# Editing an antibody Fv against ClpS

The target is the ATP-dependent Clp protease adaptor protein ClpS from Saprospira.

Target sequence: MWKEPAIFSQRKEYHEEEEVLLMDPLKDEIKLLVYNDDHNTFDWVIESFMEVCGHTSIQAEQLSYMIHFNGKAVVKTGTKAKLKPMKEALLDRGLSAVLED

Starting VH and VL, each numbered sequentially along its chain: VH: EVQLQESGPSLVKPSQTLSLTCSVTGDSVTSGSLSWIRKFPGNKLEYMGYIDSKGDTYYHPSLKSRISITRDTSKNQHYLQLSSVTTEDTATYYCANSHRGYWGEGTLVTVSA VL: DIVLTQSPATLSVTPGDSVSLSCRASQSIDYFLHWYQQKSHESPRLLIKYASTLNSGIPSRFSGSGSGTDFTLSINSVETEDFGMYFCQQLFDYPYTFGGGTKLEIK

In silico complex, binder last:
Amino acid sequence: MWKEPAIFSQRKEYHEEEEVLLMDPLKDEIKLLVYNDDHNTFDWVIESFMEVCGHTSIQAEQLSYMIHFNGKAVVKTGTKAKLKPMKEALLDRGLSAVLED
Amino acid sequence: EVQLQESGPSLVKPSQTLSLTCSVTGDSVTSGSLSWIRKFPGNKLEYMGYIDSKGDTYYHPSLKSRISITRDTSKNQHYLQLSSVTTEDTATYYCANSHRGYWGEGTLVTVSA
Amino acid sequence: DIVLTQSPATLSVTPGDSVSLSCRASQSIDYFLHWYQQKSHESPRLLIKYASTLNSGIPSRFSGSGSGTDFTLSINSVETEDFGMYFCQQLFDYPYTFGGGTKLEIK
């Protein structure tokens, strides 16, 4: 449960996209997850996703809402080598980031 | 504003243990991991290691047998110990949050008989 | 360890000149590179985050570019306060290594 800005009053609809599976996955592909917490602001989380993971403001906002409502979200997928520096950067910013196979 | 401040003795004798403290002060920014970095004469910078918010550590392999990084979360302090020092350990020592780019003021430690 | 090679070692310029400083990594580090300025007897000052993001409070005459192995810090119209040492640091893998630095000095 993050602190909401005073101007953040409108509920936004979001849609879960259906994924089309193209079956050429790397077996080593893993997930970067971020869990909800009760001490960061939405703005800080959004900025962190944009700077660390390269998300657009729209993507970062959507992820922040998913984490707020669902308790967690997959922020990025990729190899461990690619995701580890992102995880460390998010941890340095006080977010609850983990890698999950 | 988050501030990092190193403290400890400025002179240490060879074979002794160098002990430094990093104090974290300021508003509201949640501490992530804290790193120790040193700058040798000649401007060479060396990353020594870190301790994260869960207490997990990383140490540079060249220092692993001599280094310890610890913390006291109730005091908002982090500690560096480097044992068996030689004159080659003379440097300015910094604590830092590497990903945020926040550095302490640094403290010069001279290792001399 | 990931080696960062900075060039040139020294760059002598007149205020008003525009300059570029190079940092090259021994392997790909994606965009996980910071640029720092350090003046005598001061702590490092973060200029550029993650290759290209200007840090808050840094003048817009500073910019960063590159990804992978080849990175550039650019200073458009050098001012007298810009003279000093410049370092790159990779944050891709431990240990987080530094370049040897470029000294920017007045001609």
């Amino acid at each position: 449960m993050w602190k909401e800005p005073a101007i953040f009053s409108q509920r936004k609809e979001y849609h879960e996209e259906e994924e089309v599976l193209l079956m050429d996955p790397l077996k080593d592909e893993i997930k970067l997850l971020v869990y909800n917490d009760d001490h960061n602001t939405f703005d800080w989380v959004i900025e962190s996703f944009m700077e660390v993971c390269g998300h657009t403001s729209i993507q970062a906002e959507q992820l922040s809402y998913m984490i707020h409502f669902n308790g967690k979200a997959v922020v990025k997928t990729g190899t461990k080598a690619k995701l580890k520096p992102m995880k460390e950067a998010l941890l340095d910013r006080g977010l609850s980031a983990v890698l999950e196979d | 504003e988050v501030q990092l401040q190193e403290s400890g003795p400025s002179l240490v004798k060879p074979s002794q243990t160098l002990s430094l403290t990093c104090s974290v002060t300021g508003d509201s920014v949640t501490s992530g991991s804290l790193s120790w970095i040193r700058k040798f004469p000649g401007n060479k910078l060396e990353y020594m290691g870190y301790i994260d918010s869960k207490g997990d550590t990383y140490y540079h392999p060249s220092l692993k047998s001599r280094i310890s990084i610890t913390r006291d979360t109730s005091k908002n302090q982090h500690y560096l110990q480097l044992s068996s020092v030689t004159t080659e350990d003379t440097a300015t020592y910094y604590c830092a949050n590497s990903h945020r780019g926040y550095w302490g003021e640094g403290t010069l430690v001279t290792v001399s008989a | 360890d990931i080696v960062l090679t900075q060039s040139p070692a020294t760059l002598s310029v007149t205020p008003g000149d525009s300059v570029s400083l190079s940092c090259r990594a021994s392997q790909s580090i994606d965009y996980f590179l910071h640029w720092y300025q350090q003046k005598s007897h001061e702590s490092p000052r973060l200029l550029i985050k993650y290759a290209s993001t200007l840090n808050s409070g840094i003048p817009s005459r500073f910019s960063g570019s590159g990804s992978g192995t080849d990175f550039t810090l650019s200073i458009n119209s050098v001012e007298t306060e810009d003279f000093g040492m410049y370092f790159c640091q990779q944050l891709f893998d431990y240990p987080y290594t530094f370049g040897g630095g470029t000294k920017l000095e007045i001609k």

All structures and changes in binding described here come from computation, not experiment.

## The CDR-H3 and CDR-L3 loops and their neighbours

Problem: What does VH S33A + VL F92Y do to the starting sequence?

Solution: The pair is expected to enhance affinity and becomes the parent sequence. In CDR-L3, VL Tyr92 rests against target Pro85 as phenylalanine did, and its added hydroxyl hydrogen-bonds to the backbone of target Ala81. In CDR-H1, VH Ala33 gives up serine's hydrogen bond to target Asp92, but still packs there and forms a backbone-to-backbone bond. Either edit could be responsible.

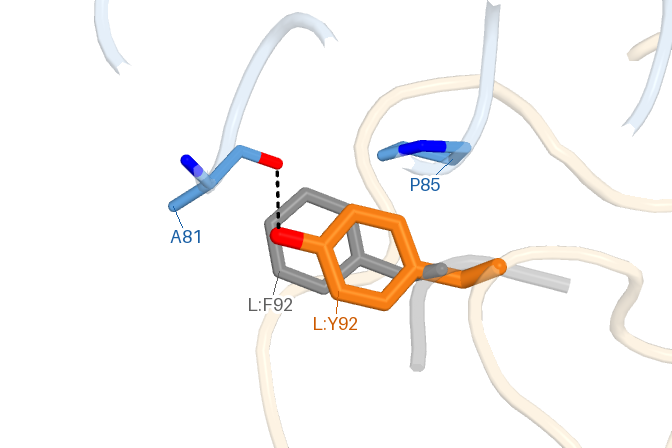
VL F92Y beside target Ala81 and Pro85, with the old side chain gray, the new one orange and target residues blue. The close-ups each come from a single predicted structure, whose polar contacts are dashed; some don't hold up in repeat predictions, and the text doesn't count them.

Problem: How does VH N97T + VL Y92L compare with the parent sequence?

Solution: It is predicted to bind far worse. VL Leu92 has no hydroxyl for target Ala81 and only grazes Pro85. VH position 97 skims target Asp92 with either side chain, but VH Ala33 stops packing on that aspartate and VH Arg100 loses a hydrogen bond to the backbone of target Arg93. The disturbance thus extends to both chains.

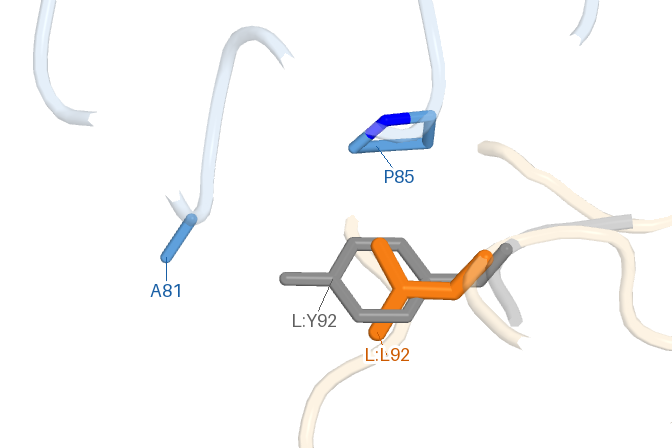
VL Y92L with target Ala81 and Pro85.

Problem: What follows from VH Y50D + VH R100K + VL F32L?

Solution: A large predicted loss, with no reliable placement on the target. In the parent sequence, VL Phe32 covers target Pro85 and Met86, while VH Arg100 lies against target Trp44 and bonds to the Arg93 backbone. Leucine and lysine lack the flat groups that may suit those surfaces. VH Asp50 could also be repelled by nearby target Glu88.

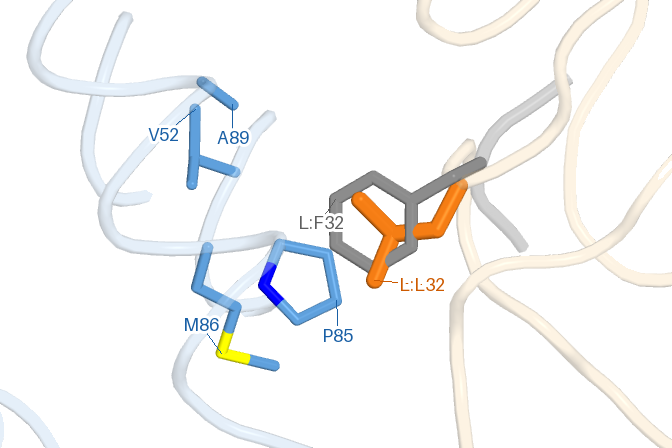
VL F32L with target Val52, Pro85, Met86 and Ala89.

## The CDR-L1 and CDR-L2 side

Problem: What is the effect of VH G32N + VL Y50N?

Solution: These edits are expected to reduce affinity sharply, and the complex cannot be modelled with confidence. VL Tyr50 lies across target Glu51 and Val52, an area that a short, polar asparagine probably cannot cover. VH Gly32 sits close to the target stretch from Leu91 to Gly94, where an added side chain may crowd the approach.

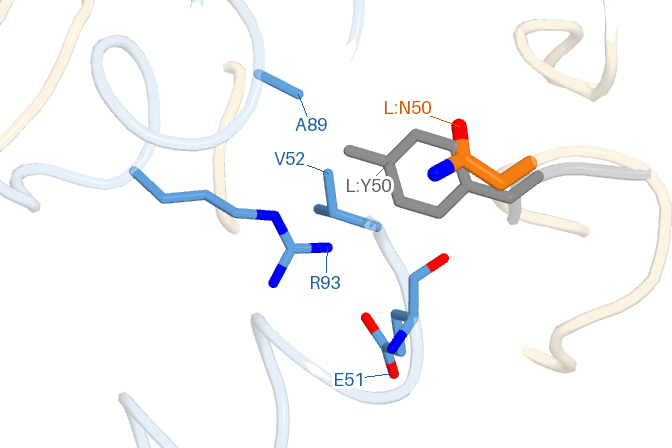
VL Y50N, overlaid on the parent pose, with target Glu51, Val52, Ala89 and Arg93.

Problem: How does the Fv respond to VH S98R + VL Y50E?

Solution: It is expected to be a much weaker binder, with an uncertain pose. Glutamate at VL position 50 removes the ring and would put a negative charge beside target Glu51. VH Ser98 only brushes target Asp92, and although arginine would complement that charge, it may not fit.

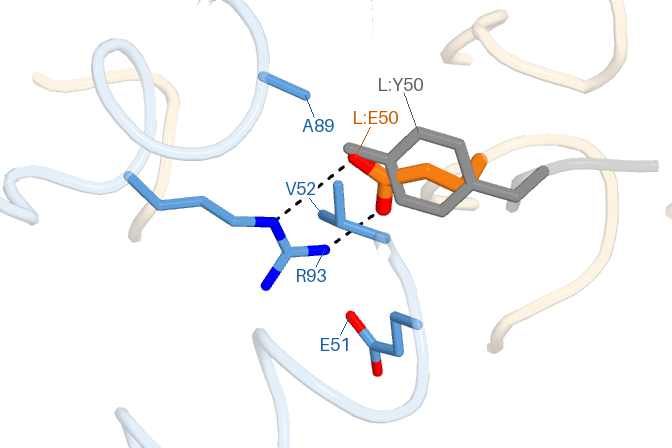
VL Y50E with target Glu51, Val52, Ala89 and Arg93.

Problem: What happens with VL F32N + VL T53G?

Solution: The combination is predicted to impair binding severely, and no dependable pose emerges. A polar asparagine seems a poor substitute for VL Phe32 against the nonpolar target residues Pro85 and Met86. Glycine also removes the side chain with which VL Thr53 packs on target Glu51.

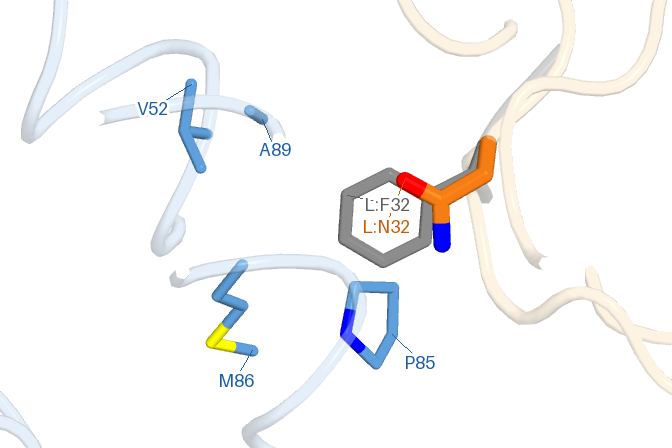
VL F32N, overlaid on the parent pose, with target Val52, Pro85, Met86 and Ala89.

## Around target Glu88 and Asp92

Problem: What comes of VH K54R + VL Y94R + VL Y96H?

Solution: The result is a predicted gain, and this variant becomes the parent sequence. VL Arg94 keeps tyrosine's packing on target Glu88 and adds salt bridges to both Glu88 and Asp92. These acids lie one helical turn apart, so a single arginine can reach both.

VH Arg54 packs on target Leu91, whereas lysine had no stable contact, and VL His96 sits only loosely by the two acids. The unedited VH Tyr50 now packs on target Asp92 and hydrogen-bonds to it. Charge pairing is a plausible explanation, though no edit is tested alone.

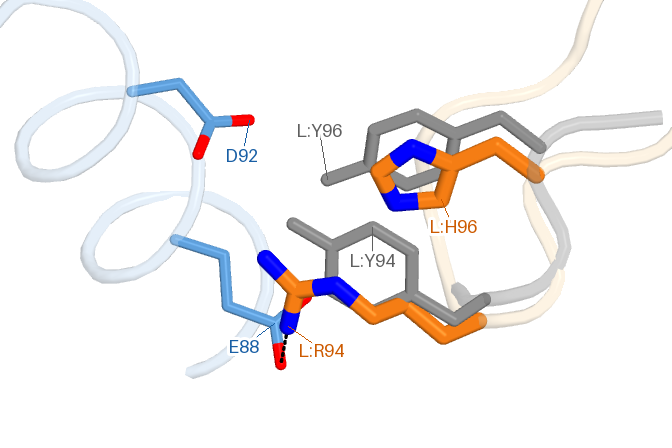
VL Y94R + VL Y96H with target Glu88 and Asp92.

Problem: Where does VH A33Y + VL Y31E + VL T53E leave the design?

Solution: It is predicted to bind much worse and has no trustworthy pose. Tyrosine may be too bulky where VH Ala33 meets target Asp92. VL Glu31 removes the tyrosine that hydrogen-bonds to the backbone of target Val52, and VL Glu53 would bring a like charge close to target Glu51.

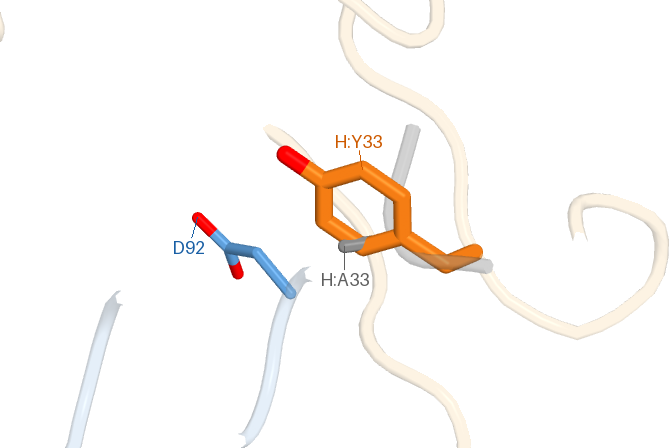
VH A33Y, overlaid on the parent pose, with target Asp92.

## Aromatic contacts across both chains

Problem: What does VL Y50N + VL D93T change?

Solution: The pair gives a large predicted loss. The Fv shifts on the target, and VL Asn50 merely grazes target Glu51 and Arg93, where tyrosine packed on Glu51 and Val52. VL Thr93 loses aspartate's salt bridge to target Lys84. The recurring predicted losses without VL Tyr50 suggest that its ring matters, although other edits always accompany its removal.

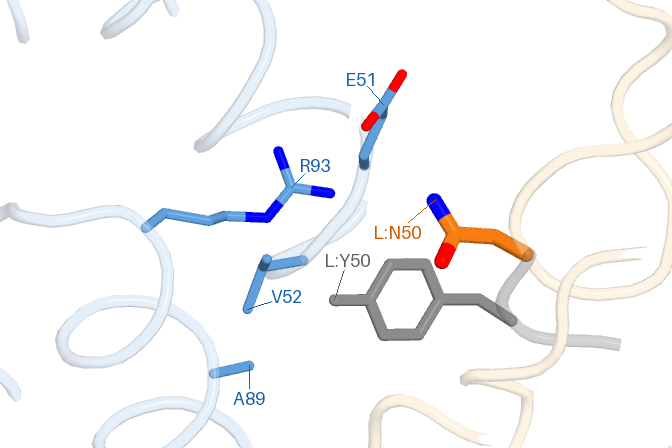
VL Y50N with target Glu51, Val52, Ala89 and Arg93.

Problem: How does VH A33H + VL Y31M fare?

Solution: It is expected to reduce affinity greatly. VL Met31 packs on target Val52 but cannot supply tyrosine's hydrogen bond to the backbone. VH His33 still meets target Asp92, while VH Tyr50 loses both its packing and its hydrogen bond there. The larger histidine may disturb the fit around this aspartate.

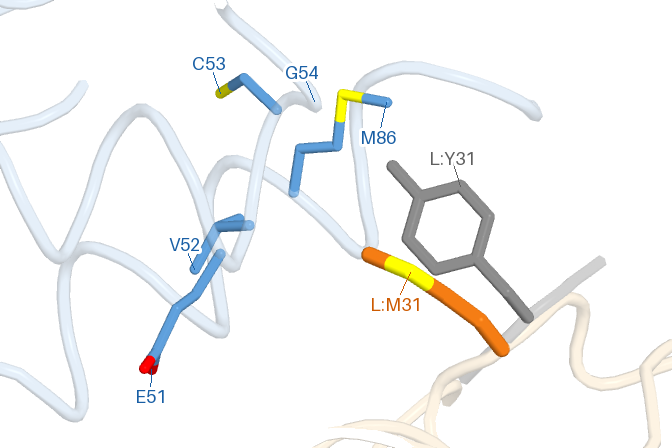
VL Y31M with target Glu51, Val52, Cys53, Gly54 and Met86.

Problem: What is the outcome of VH Y50F + VL R94W?

Solution: The variant is expected to be a far weaker binder. Neither new ring keeps a lasting contact with the target. VH Phe50 lacks the hydroxyl for target Asp92, and neutral VL Trp94 cannot form salt bridges with Glu88 and Asp92. The pose moves, and VL Tyr92 loses its bond to target Ala81. Aromatic bulk appears not to replace charge here.

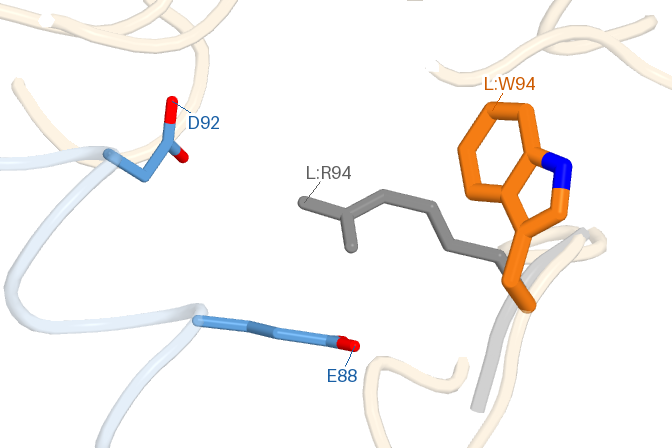
VL R94W with target Glu88 and Asp92.

Problem: How is the parent sequence affected by VL F32V + VL D93E?

Solution: These edits are predicted to impair binding substantially. VL Val32 is nonpolar but seems too short to reach target Pro85 and Met86. VL Glu93 retains the negative charge without keeping the salt bridge to target Lys84. New packing between VH Ser53 and target Gly94 apparently does not compensate.

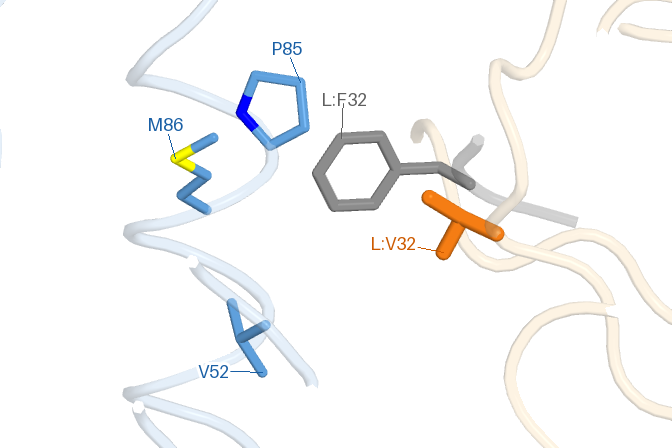
VL F32V with target Val52, Pro85 and Met86.

Problem: What results from VH S31G + VL Y31L + VL Y92A?

Solution: A predicted loss, though a more moderate one. Removing the two tyrosines costs the hydrogen bonds to the backbones of target Val52 and Ala81, and leaves little contact with Pro85. VH Gly31 gives up only faint contacts. Target Asp92 loses its hydrogen bond with VH His99 and its salt bridge with VL Arg94. New packing by VH Asp52, Asn97 and His99, on target Leu91, Asp92 and Glu88 respectively, may soften the effect.

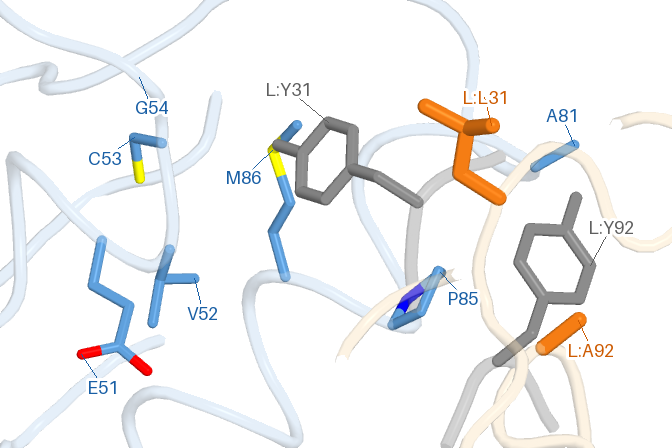
VL Y31L + VL Y92A with target Glu51, Val52, Cys53, Gly54, Ala81, Pro85 and Met86.

## The target's helical face and its edges

Problem: What do VH H99V + VL R94Y do together?

Solution: They are expected to reduce affinity markedly. VH Val99 packs on target Trp44, Asp92 and Arg93, but gives up histidine's contact with Ala89 and hydrogen bond to Asp92. VL Tyr94 still rests on target Glu88, without either salt bridge, and VH Tyr50 also lets go of Asp92. Packing alone probably serves these acids poorly.

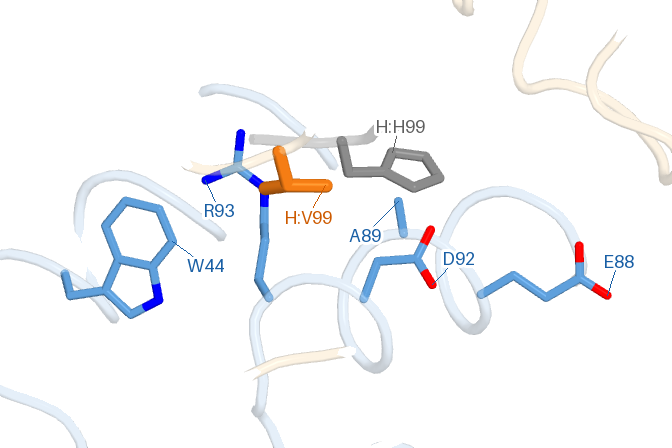
VH H99V with target Trp44, Glu88, Ala89, Asp92 and Arg93.

Problem: How does VH A33K + VH R100E + VL F32I turn out?

Solution: It is predicted to bind far worse, and its position on the target is unresolved. VH Lys33 could complement target Asp92 but may be too long for the space. VH Glu100 reverses the charge of the residue lying against target Trp44. VL Ile32, like leucine and valine, probably cannot cover target Pro85 and Met86 as a ring does.

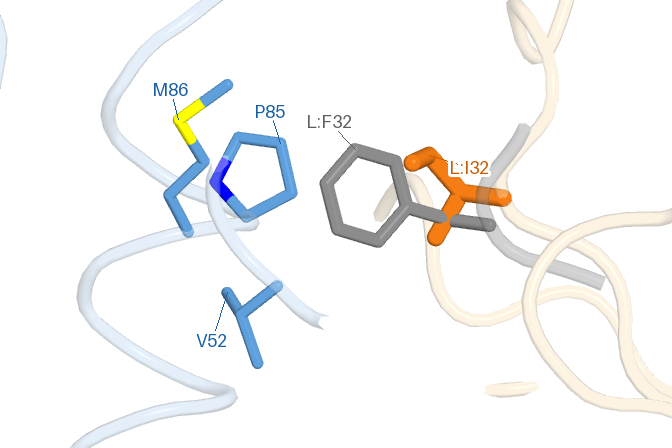
VL F32I, overlaid on the parent pose, with target Val52, Pro85 and Met86.

Problem: What effect has VH Y50G + VL L91F?

Solution: Predicted binding is essentially unchanged, and the parent sequence stays. VH Gly50 abandons tyrosine's contacts with target Asp92, and VL Phe91 loses leucine's faint touch on Pro85. VH His99 trades packing on target Ala89 for Arg93, while VL Tyr92 loses its bond to Ala81. The contacts do not explain this tolerance, but it suggests that VH Tyr50 is dispensable and is not the main cause of earlier predicted losses.

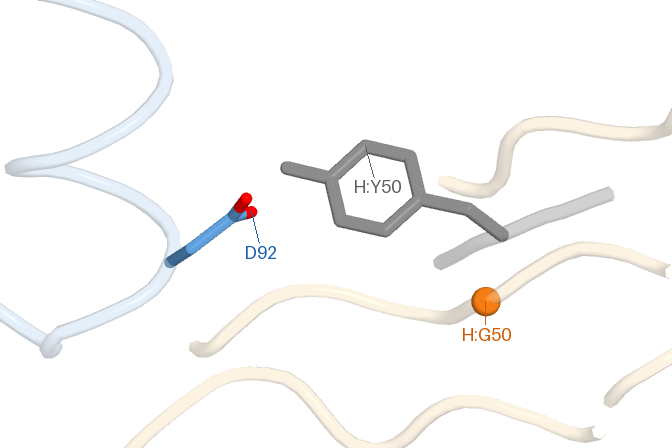
VH Y50G with target Asp92.

Problem: What does VH A33L + VL K49Q bring?

Solution: A large predicted loss. In the framework, VL Gln49 replaces lysine's salt bridge to target Glu51 with hydrogen bonds to Glu51 and Arg93, removing a like-charge approach to Arg93. VL Asp30 also gains a salt bridge to target Lys82. VH Leu33 packs on target Asp92 and bonds to its backbone, but VH Tyr50 and Arg54 lose their contacts. Crowding at VH position 33 or the missing lysine charge may outweigh the new bonds.

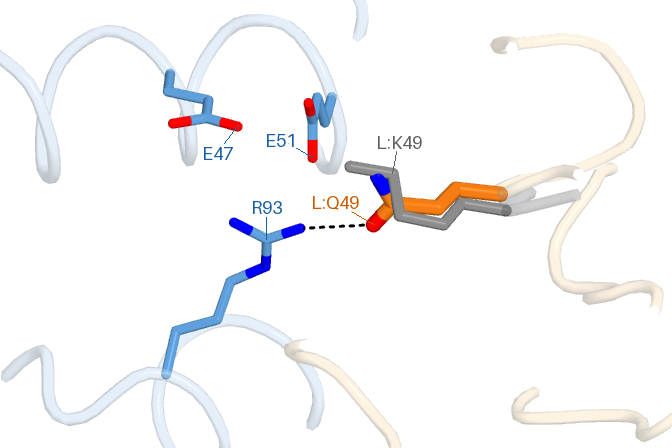
VL K49Q with target Glu47, Glu51 and Arg93.

Problem: How does VL D93E + VL H96Y compare with the parent sequence?

Solution: It is predicted to improve binding and is carried forward. VL Glu93 loses the salt bridge to target Lys84, and the restored VL Tyr96 only brushes target Glu88 and Asp92, as histidine did. VL Thr53 gains packing on target Glu51, while VH His99 loses its hydrogen bond to Asp92 and VL Arg94 its packing on Glu88. These contacts do not account for the predicted gain. Since VL D93E is tolerated here, VL F32V is the likelier cause of their joint predicted loss.

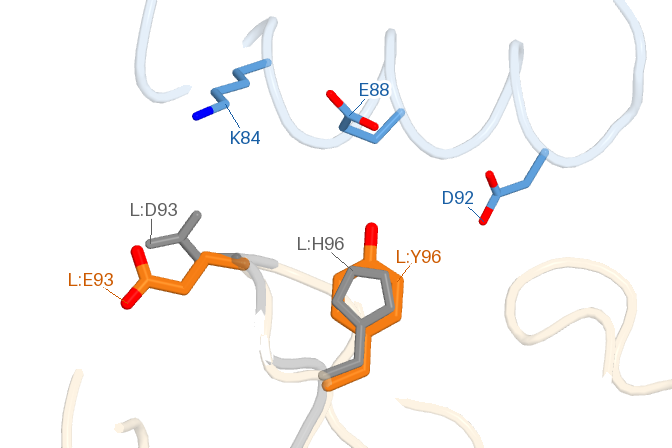
VL H96Y + VL D93E with target Lys84, Glu88 and Asp92.

## What the predictions favor against ClpS

The best design carries VH S33A + VH K54R + VL F92Y + VL D93E + VL Y94R. It has a confidently modelled interface and is expected to be a much stronger binder than the starting sequence.

Final VH and VL: VH: EVQLQESGPSLVKPSQTLSLTCSVTGDSVTSGALSWIRKFPGNKLEYMGYIDSRGDTYYHPSLKSRISITRDTSKNQHYLQLSSVTTEDTATYYCANSHRGYWGEGTLVTVSA VL: DIVLTQSPATLSVTPGDSVSLSCRASQSIDYFLHWYQQKSHESPRLLIKYASTLNSGIPSRFSGSGSGTDFTLSINSVETEDFGMYFCQQLYERPYTFGGGTKLEIK

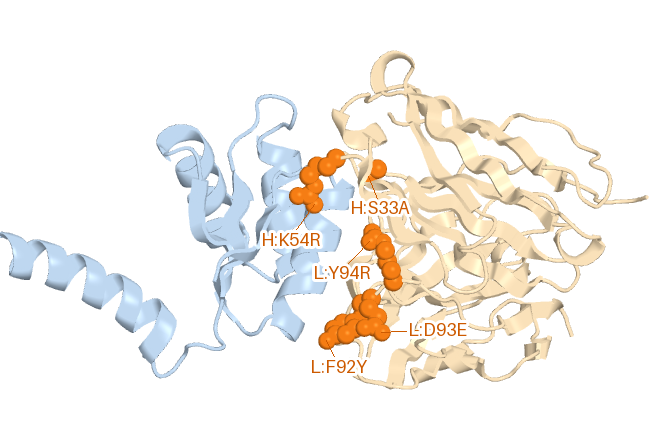
The final complex, with the target pale blue, the binder pale orange and side chains that differ from the start as orange spheres.

Because every round combines edits, preferences at single positions are inferences. The predictions favor arginine at VL position 94, bridging target Glu88 and Asp92, with VH Asn97 and His99 also engaging Asp92 and a small alanine at VH position 33. They favor keeping VH Arg100 against target Trp44 and Arg93, and VL Lys49 by Glu47 and Glu51.

They also favor aromatic rings in VL: Phe32 on target Pro85 and Met86, Tyr50 on Glu51 and Val52, and Tyr31 and Tyr92, whose hydroxyls reach the backbones of Val52 and Ala81. VH Tyr50 and the salt bridge to target Lys84 appear optional.

The predictions disfavor shrinking those VL rings, enlarging VH position 33, neutralizing VL position 94, and placing acidic side chains near target Glu51 or Glu88.